Researcher: The target is a bacterial peroxiredoxin, with this sequence: MADKLLMVMVNTDPSNPQELGAPFFQATVAAAMDFEVEVVLTARAGELAKKGVAEKMFVMPGSPKSVYDFIKDAHEAGVKFFVCTPTLELWECTKEDLIPEIQDIVGGAYVIEQAMDDDVVTFTY

The starting design is a 71-residue minibinder: SEKLERLYRIARERGSPPAQSAFYLTLFQLLWNGVDIESVDEEEVAEAIFSAWEAKDYRRFLELERKYLNQ

Modelled complex:
Amino acid sequence: MADKLLMVMVNTDPSNPQELGAPFFQATVAAAMDFEVEVVLTARAGELAKKGVAEKMFVMPGSPKSVYDFIKDAHEAGVKFFVCTPTLELWECTKEDLIPEIQDIVGGAYVIEQAMDDDVVTFTY
Amino acid sequence: SEKLERLYRIARERGSPPAQSAFYLTLFQLLWNGVDIESVDEEEVAEAIFSAWEAKDYRRFLELERKYLNQ
């Protein structure tokens, strides 16, 4: 049985915040179930890794927590967040522009190594 | 709505920050699936989420998913 979940946010558009609900819900639930959870923020979702962005976003109008609050809480529960190298260029940010919850900057090889690992289940969003 | 505000208050008063996040995201998922929030049992949802998160007892959470998310 796999004991690690890799979530690759490659198709998620944060300008429609409703799309953020499922990935954050599933990351939070998987962490609560004691699986190791990693989230790779890439493409449009990479914007969330930039300081000042996610704290102004809300999944639902009236939500008591911002998207950044959800990131912080998931990270506190053990979820590890990564950002993809090409995403930094797309969003014109450097390492200093990233929220502190970003564990590392990774490339496609990191994702493929894990996706081909029998102990890792990979979801794309 | 007044019920949604009561649910938010329950989460805020009972849970650690990660458990509160799970609670809010579960509520949002129910709403997106068309569940009438007025029909939701407040204590059932609270018990399901906080048992899972704090006691690592996922039985009630799985029952909640089957009941409302047609699993």
């Amino acid at each position: 049985m796999a004991d690690k979940l890799l979530m690759v946010m490659v198709n998620t558009d944060p300008s429609n915040p409703q799309e953020l609900g499922a990935p954050f819900f599933q990351a939070t639930v998987a962490a609560a179930m004691d699986f190791e959870v990693e989230v790779v923020l890439t493409a449009r979702a990479g914007e969330l890794a930039k300081k000042g962005v996610a704290e102004k976003m809300f999944v639902m109008p009236g939500s008591p927590k911002s998207v950044y609050d959800f990131i912080k809480d998931a990270h506190e529960a053990g979820v590890k967040f990564f950002v993809c190298t090409p995403t930094l260029e797309l969003w014109e940010c450097t390492k200093e522009d990233l929220i502190p919850e970003i564990q590392d900057i990774v490339g496609g090889a990191y994702v493929i190594e894990q996706a081909m690992d029998d102990d890792v289940v990979t979801f794309t969003y | 709505s007044e019920k949604l505000e009561r649910l938010y208050r329950i989460a805020r008063e009972r849970g650690s920050p990660p458990a509160q996040s799970a609670f809010y995201l579960t509520l949002f998922q129910l709403l997106w699936n068309g569940v009438d929030i007025e029909s939701v049992d407040e204590e059932e949802v609270a018990e399901a989420i906080f048992s899972a998160w704090e006691a690592k007892d996922y039985r009630r959470f799985l029952e909640l998913e089957r009941k409302y998310l047609n699993q």

Where do they meet?

Modeller: The structures and the changes in binding are all computed, not measured. Binder helix 2 lies across a hydrophobic patch formed by target F24, F25 and F70, and reaches a target loop bearing V59, M60, P64 and K65. Binder helices 3 and 4, with the loop between them, meet the target around T28, A32, M33 and D34. Each mutant is compared with the parent, meaning the best design so far.

Researcher: What does L25F do in binder helix 2?

Modeller: It comes out behind in the prediction. The leucine sits against target F24, F25 and F70, whereas the mutant has no reliable placement. Phenylalanine is also hydrophobic, so I infer that its larger, flat ring is a poorer fit. Leucine stays.

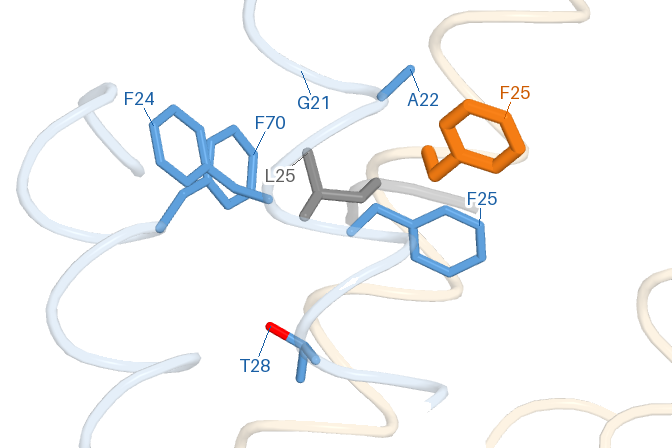
Binder L25F, with the old side chain in gray, the new one in orange, and target G21, A22, F24, F25, T28 and F70 in blue. Only one of the repeated predictions is pictured each time, with dashes for its possible hydrogen bonds; some don't hold up in repeat predictions, and the text doesn't count them.

Researcher: And F28M, a turn along that helix?

Modeller: Predicted binding is reduced. The parent's ring spans target V59, M60, S63 and F70, joining the loop to the helical patch. A flexible methionine may fill that space less well, though the mutant's position is too uncertain to confirm it.

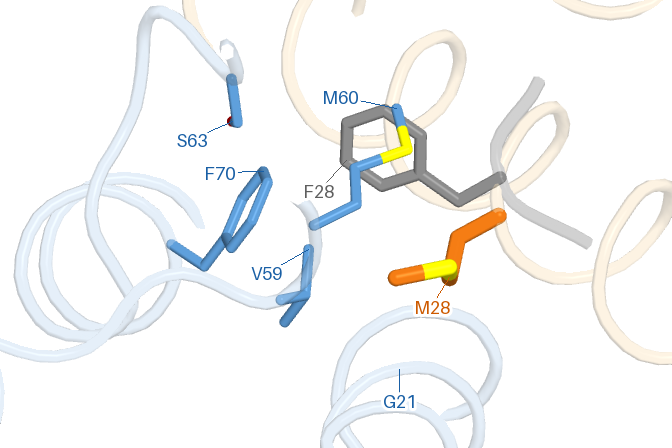
Binder F28M with target G21, V59, M60, S63 and F70.

Researcher: What about Q20K, near the start of helix 2?

Modeller: That substitution is computed to be unfavorable. Binder Q20 rests against target K65, so a lysine could bring positive charges together. Repulsion is only an inference, since the mutant has no dependable bound arrangement.

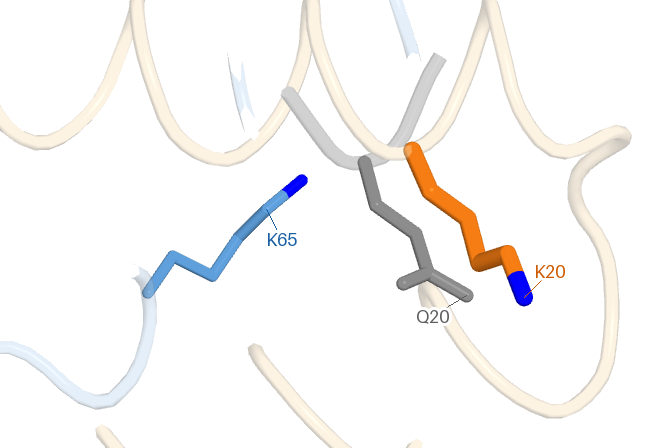
Binder Q20K beside target K65.

Researcher: How does L31W fare, toward the other end of the helix?

Modeller: It is predicted to be harmful. Binder L31 touches M60 in the target loop. The much bulkier tryptophan may be hard to accommodate there, but its contacts cannot be assigned with confidence. The starting design remains the parent.

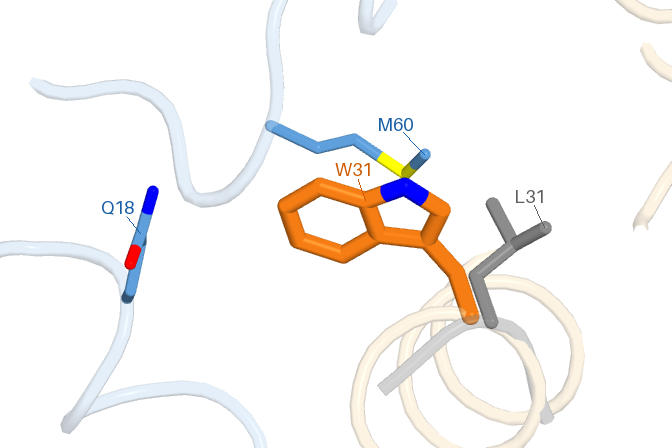
Binder L31W with target Q18 and M60.

Researcher: What happens with W53F in helix 3?

Modeller: This mutant comes out ahead in the prediction and becomes the parent. The tryptophan lies against target T28 and A32, while the phenylalanine makes no consistent target contact. A smaller ring might let the helix settle more easily, but the contacts do not explain the gain.

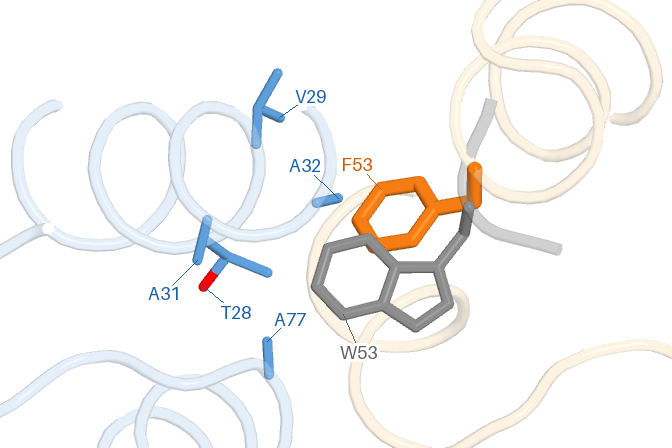
Binder W53F with target T28, V29, A31, A32 and A77.

Researcher: With W53F carried forward, what does L25V do?

Modeller: It is expected to reduce affinity greatly. Leucine reaches target F24, F25 and F70, and the valine mutant cannot be placed reliably. Valine is shorter and branches next to the backbone, which could cost both reach and helix stability.

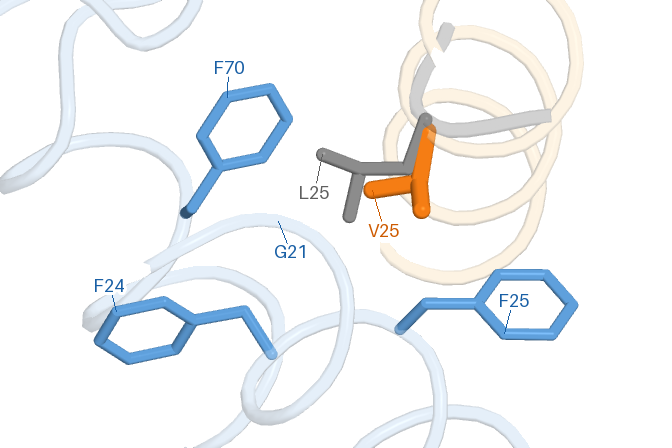
Binder L25V, laid onto the earlier design's pose, with target G21, F24, F25 and F70.

Researcher: And L25Y at the same position?

Modeller: Predicted binding is sharply reduced. Leucine's fit against the target phenylalanines gives way to an uncertain arrangement. Tyrosine adds bulk, along with a hydroxyl that would probably be costly to bury among nonpolar rings.

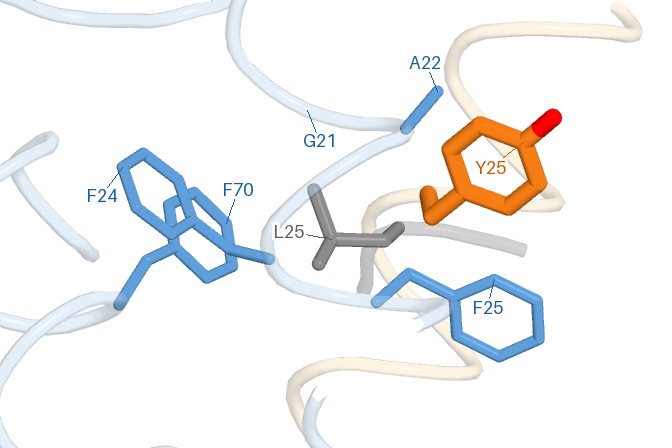
Binder L25Y with target G21, A22, F24, F25 and F70.

Researcher: What about L25I?

Modeller: It comes out far behind in the prediction, with no trustworthy placement against the aromatic patch that leucine touches. Isoleucine matches leucine in size and is similarly hydrophobic, but branches at a different carbon. Together with the other substitutions here, that suggests the position depends on leucine's particular shape.

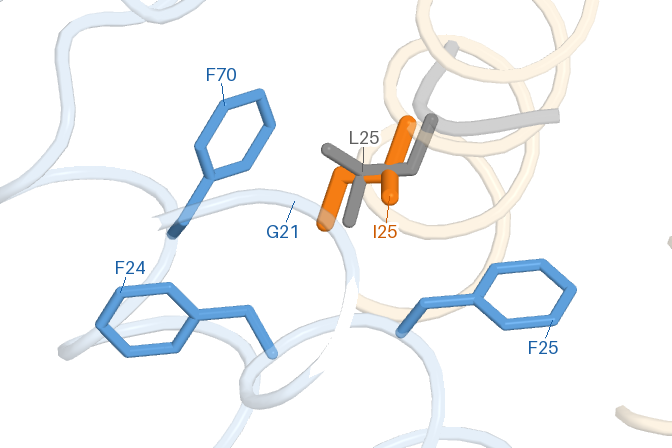
Binder L25I with target G21, F24, F25 and F70.

Researcher: How does K56E do, in the loop after helix 3?

Modeller: Predicted binding is essentially unchanged. The lysine forms a salt bridge with target D34, and the glutamate puts a negative charge near that same aspartate. Those contacts alone would suggest a penalty, so perhaps water screens the charges and the pair contributes little. The parent keeps lysine.

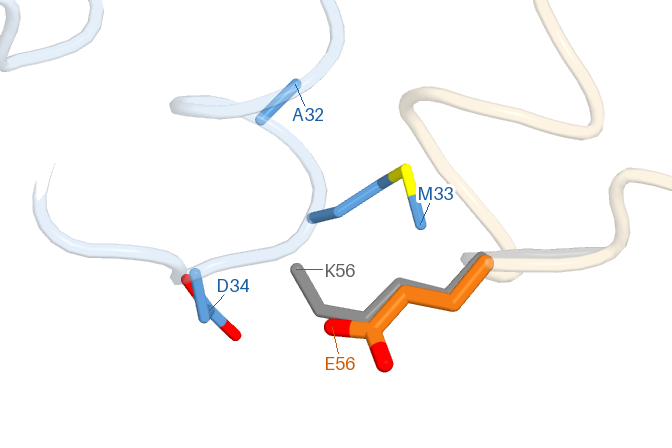
Binder K56E with target A32, M33 and D34.

Researcher: What does P18S do, early in helix 2?

Modeller: It is computed to be strongly unfavorable. The proline leans on target E76 and A77, and where the serine mutant sits is unclear. Proline offers a compact nonpolar surface and restrains the backbone, which is often useful in a helix's first turn. Serine may give up both benefits.

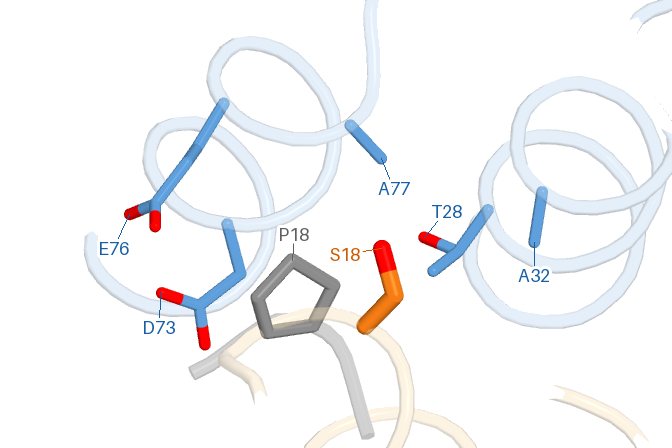
Binder P18S, laid onto the earlier design's pose, with target T28, A32, D73, E76 and A77.

Researcher: How does L25F fare now that the parent carries W53F?

Modeller: It is predicted to be very harmful. Once more, no convincing arrangement replaces leucine's contacts with target F24, F25 and F70. The direction is the same in both backgrounds, consistent with a local mismatch in shape.

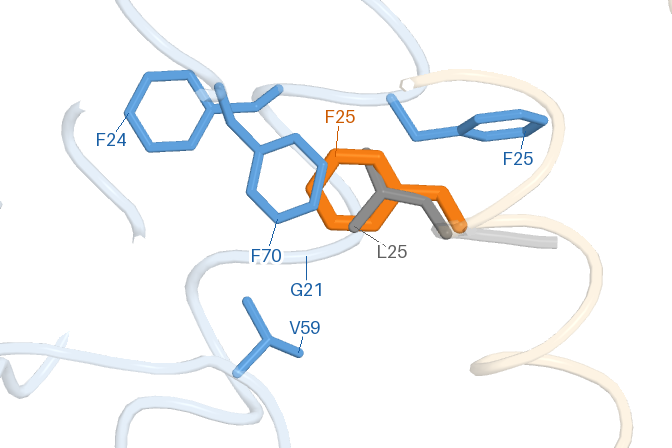
Binder L25F with target G21, F24, F25, V59 and F70.

Researcher: And W32F, late in helix 2?

Modeller: That is predicted to be harmless, though it brings no gain and is not kept. Tryptophan touches target Q18, G21, V59 and M60. Phenylalanine loses G21 but retains the rest, so a smaller ring seems to cover much the same surface.

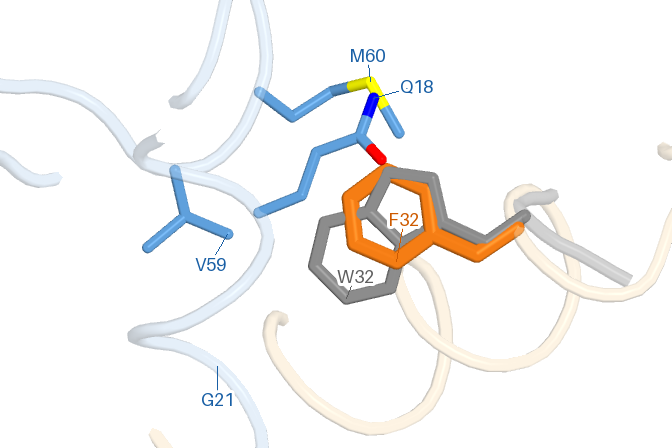
Binder W32F with target Q18, G21, V59 and M60.

Researcher: What about W32E?

Modeller: It comes out about level in the prediction. Glutamate gives up the ring's contacts and only grazes target Q18. Elsewhere, binder Q29 picks up target A22 and F25, while binder P17 loses target E76. The new contacts may compensate, or the ring may simply contribute little. Tryptophan stays in the parent.

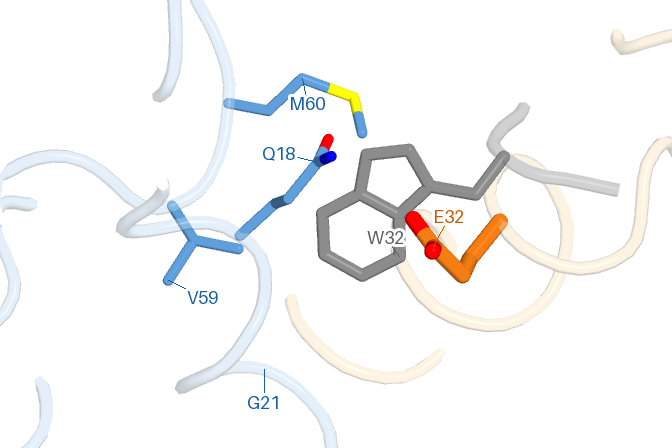
Binder W32E with target Q18, G21, V59 and M60.

Researcher: What happens with F61D in helix 4?

Modeller: It is expected to reduce affinity. Binder F61 meets target F25, ring against ring, and the mutant's bound position is unresolved. A short, charged aspartate is probably a poor cover for that nonpolar surface.

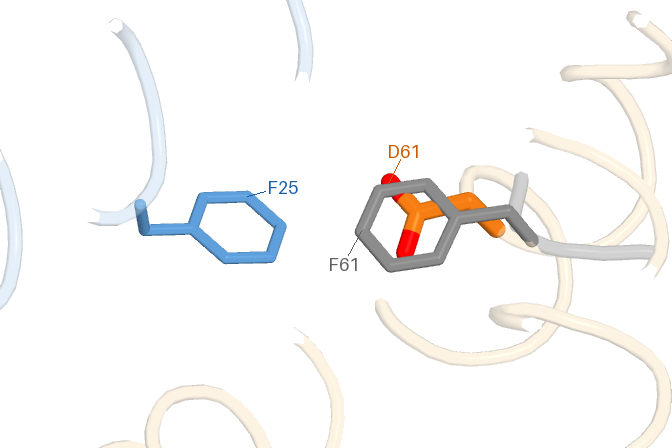
Binder F61D beside target F25.

Researcher: How does S21Q do, back in helix 2?

Modeller: Predicted binding is greatly reduced. The serine tucks against target F70 and D73 and hydrogen-bonds to target K65 and D73. Glutamine can form hydrogen bonds too, but may be too long for such a close approach. There is no reliable mutant structure to check that against.

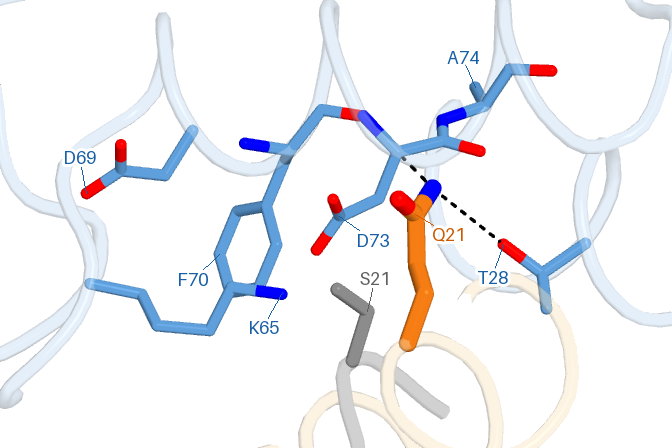
Binder S21Q with target T28, K65, D69, F70, D73 and A74.

Researcher: And Y58I in helix 4?

Modeller: Predicted binding is improved, so Y58I joins W53F in the parent. Both side chains touch target M33. Binder K56 gains a close contact with target D34, while the hydrogen bonds to target K65 from binder S21 and the backbone of binder P17 disappear. A compact aliphatic group may suit the methionine and let the neighboring binder loop settle, though this mixed exchange leaves the cause open.

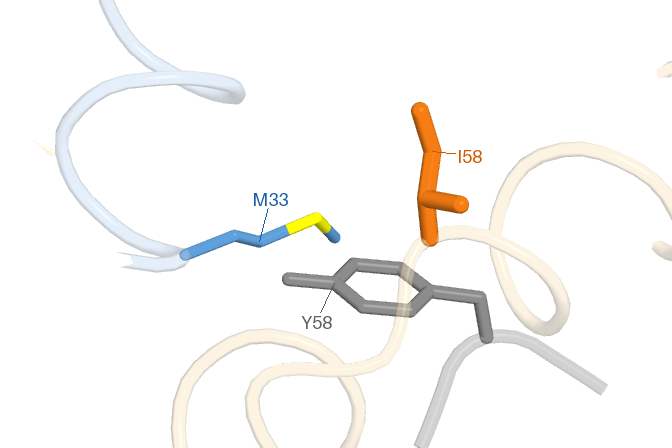
Binder Y58I beside target M33, with the old binder laid onto the new pose.

Researcher: What does A52M do in helix 3?

Modeller: It is expected to enhance affinity greatly, and it is carried forward. Alanine has no persistent contact with the target, whereas methionine reaches target V29. Binder F53 now meets target T28, and binder K56 hydrogen-bonds to the backbone of target A32, although binder Y24 loses target F70. The longer nonpolar side chain plausibly fills unused space and seats this part of the binder more firmly.

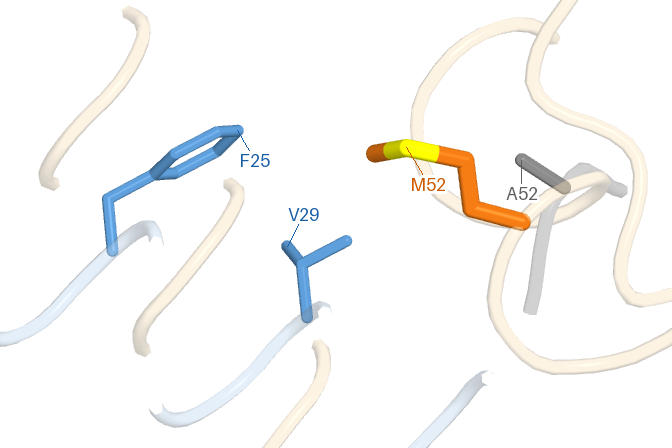
Binder A52M with target F25 and V29.

Researcher: On that parent, what about F28D in helix 2?

Modeller: The mutant comes out behind in the prediction. Phenylalanine contacts target V59, M60 and S63, and aspartate keeps only M60. Binder W32 also loses target V59. Binder L25 gains target G21 and V59, and binder M52 gains target F25, but these apparently do not make up the loss. Since methionine also falls short at position 28, the ring's broad surface probably matters.

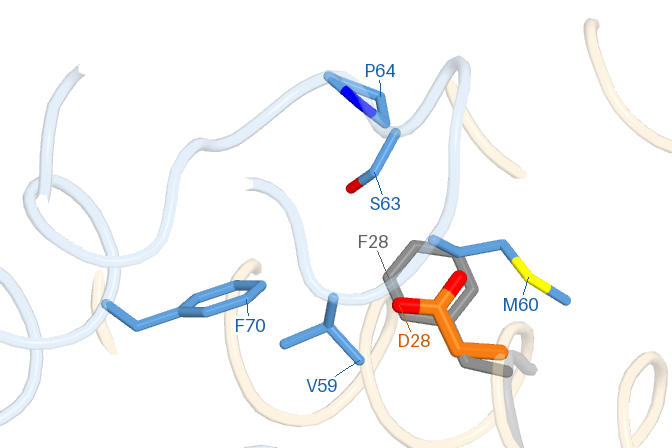
Binder F28D with target V59, M60, S63, P64 and F70.

Researcher: Which design is best overall?

Modeller: The one carrying W53F, Y58I and A52M, which comes out far ahead of the start in the prediction and has a confidently modelled interface. Its sequence is: SEKLERLYRIARERGSPPAQSAFYLTLFQLLWNGVDIESVDEEEVAEAIFSMFEAKDIRRFLELERKYLNQ

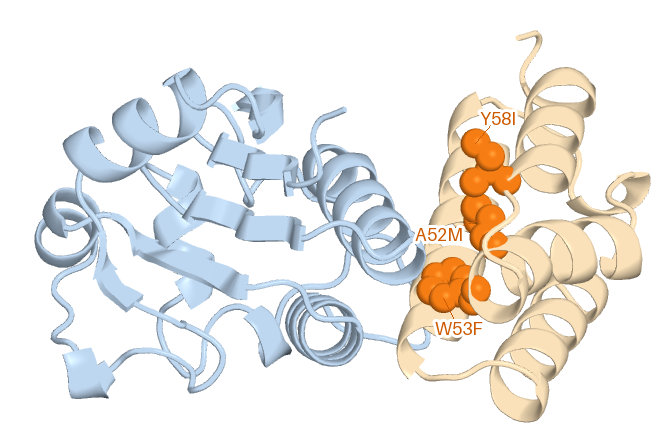
The whole final complex, with the target in pale blue, the binder in pale orange, and side chains that differ from the start as orange spheres.

Researcher: What does this target want from a binder?

Modeller: The predictions favor a closely fitted helix 2. That means leucine at binder position 25 against target F24, F25 and F70, phenylalanine at 28 against the target loop, a small serine at 21 beside target D73, and proline at 18 against target E76 and A77.

On helices 3 and 4, they favor nonpolar side chains of suitable reach: methionine at 52 for target V29, isoleucine at 58 for target M33, and phenylalanine at 61 for target F25. Phenylalanine is also preferred at 53, where in the final design it meets target T28, V29 and A32. Binder positions 32 and 56 tolerate the substitutions tried, so a visible contact is not always an important one.

The predictions argue against aromatic or beta-branched residues at binder position 25, serine at 18, lysine at 20, glutamine at 21 and tryptophan at 31. They also disfavor trading the ring at 28 for methionine, or placing aspartate at 28 or 61, where the target presents largely nonpolar surface.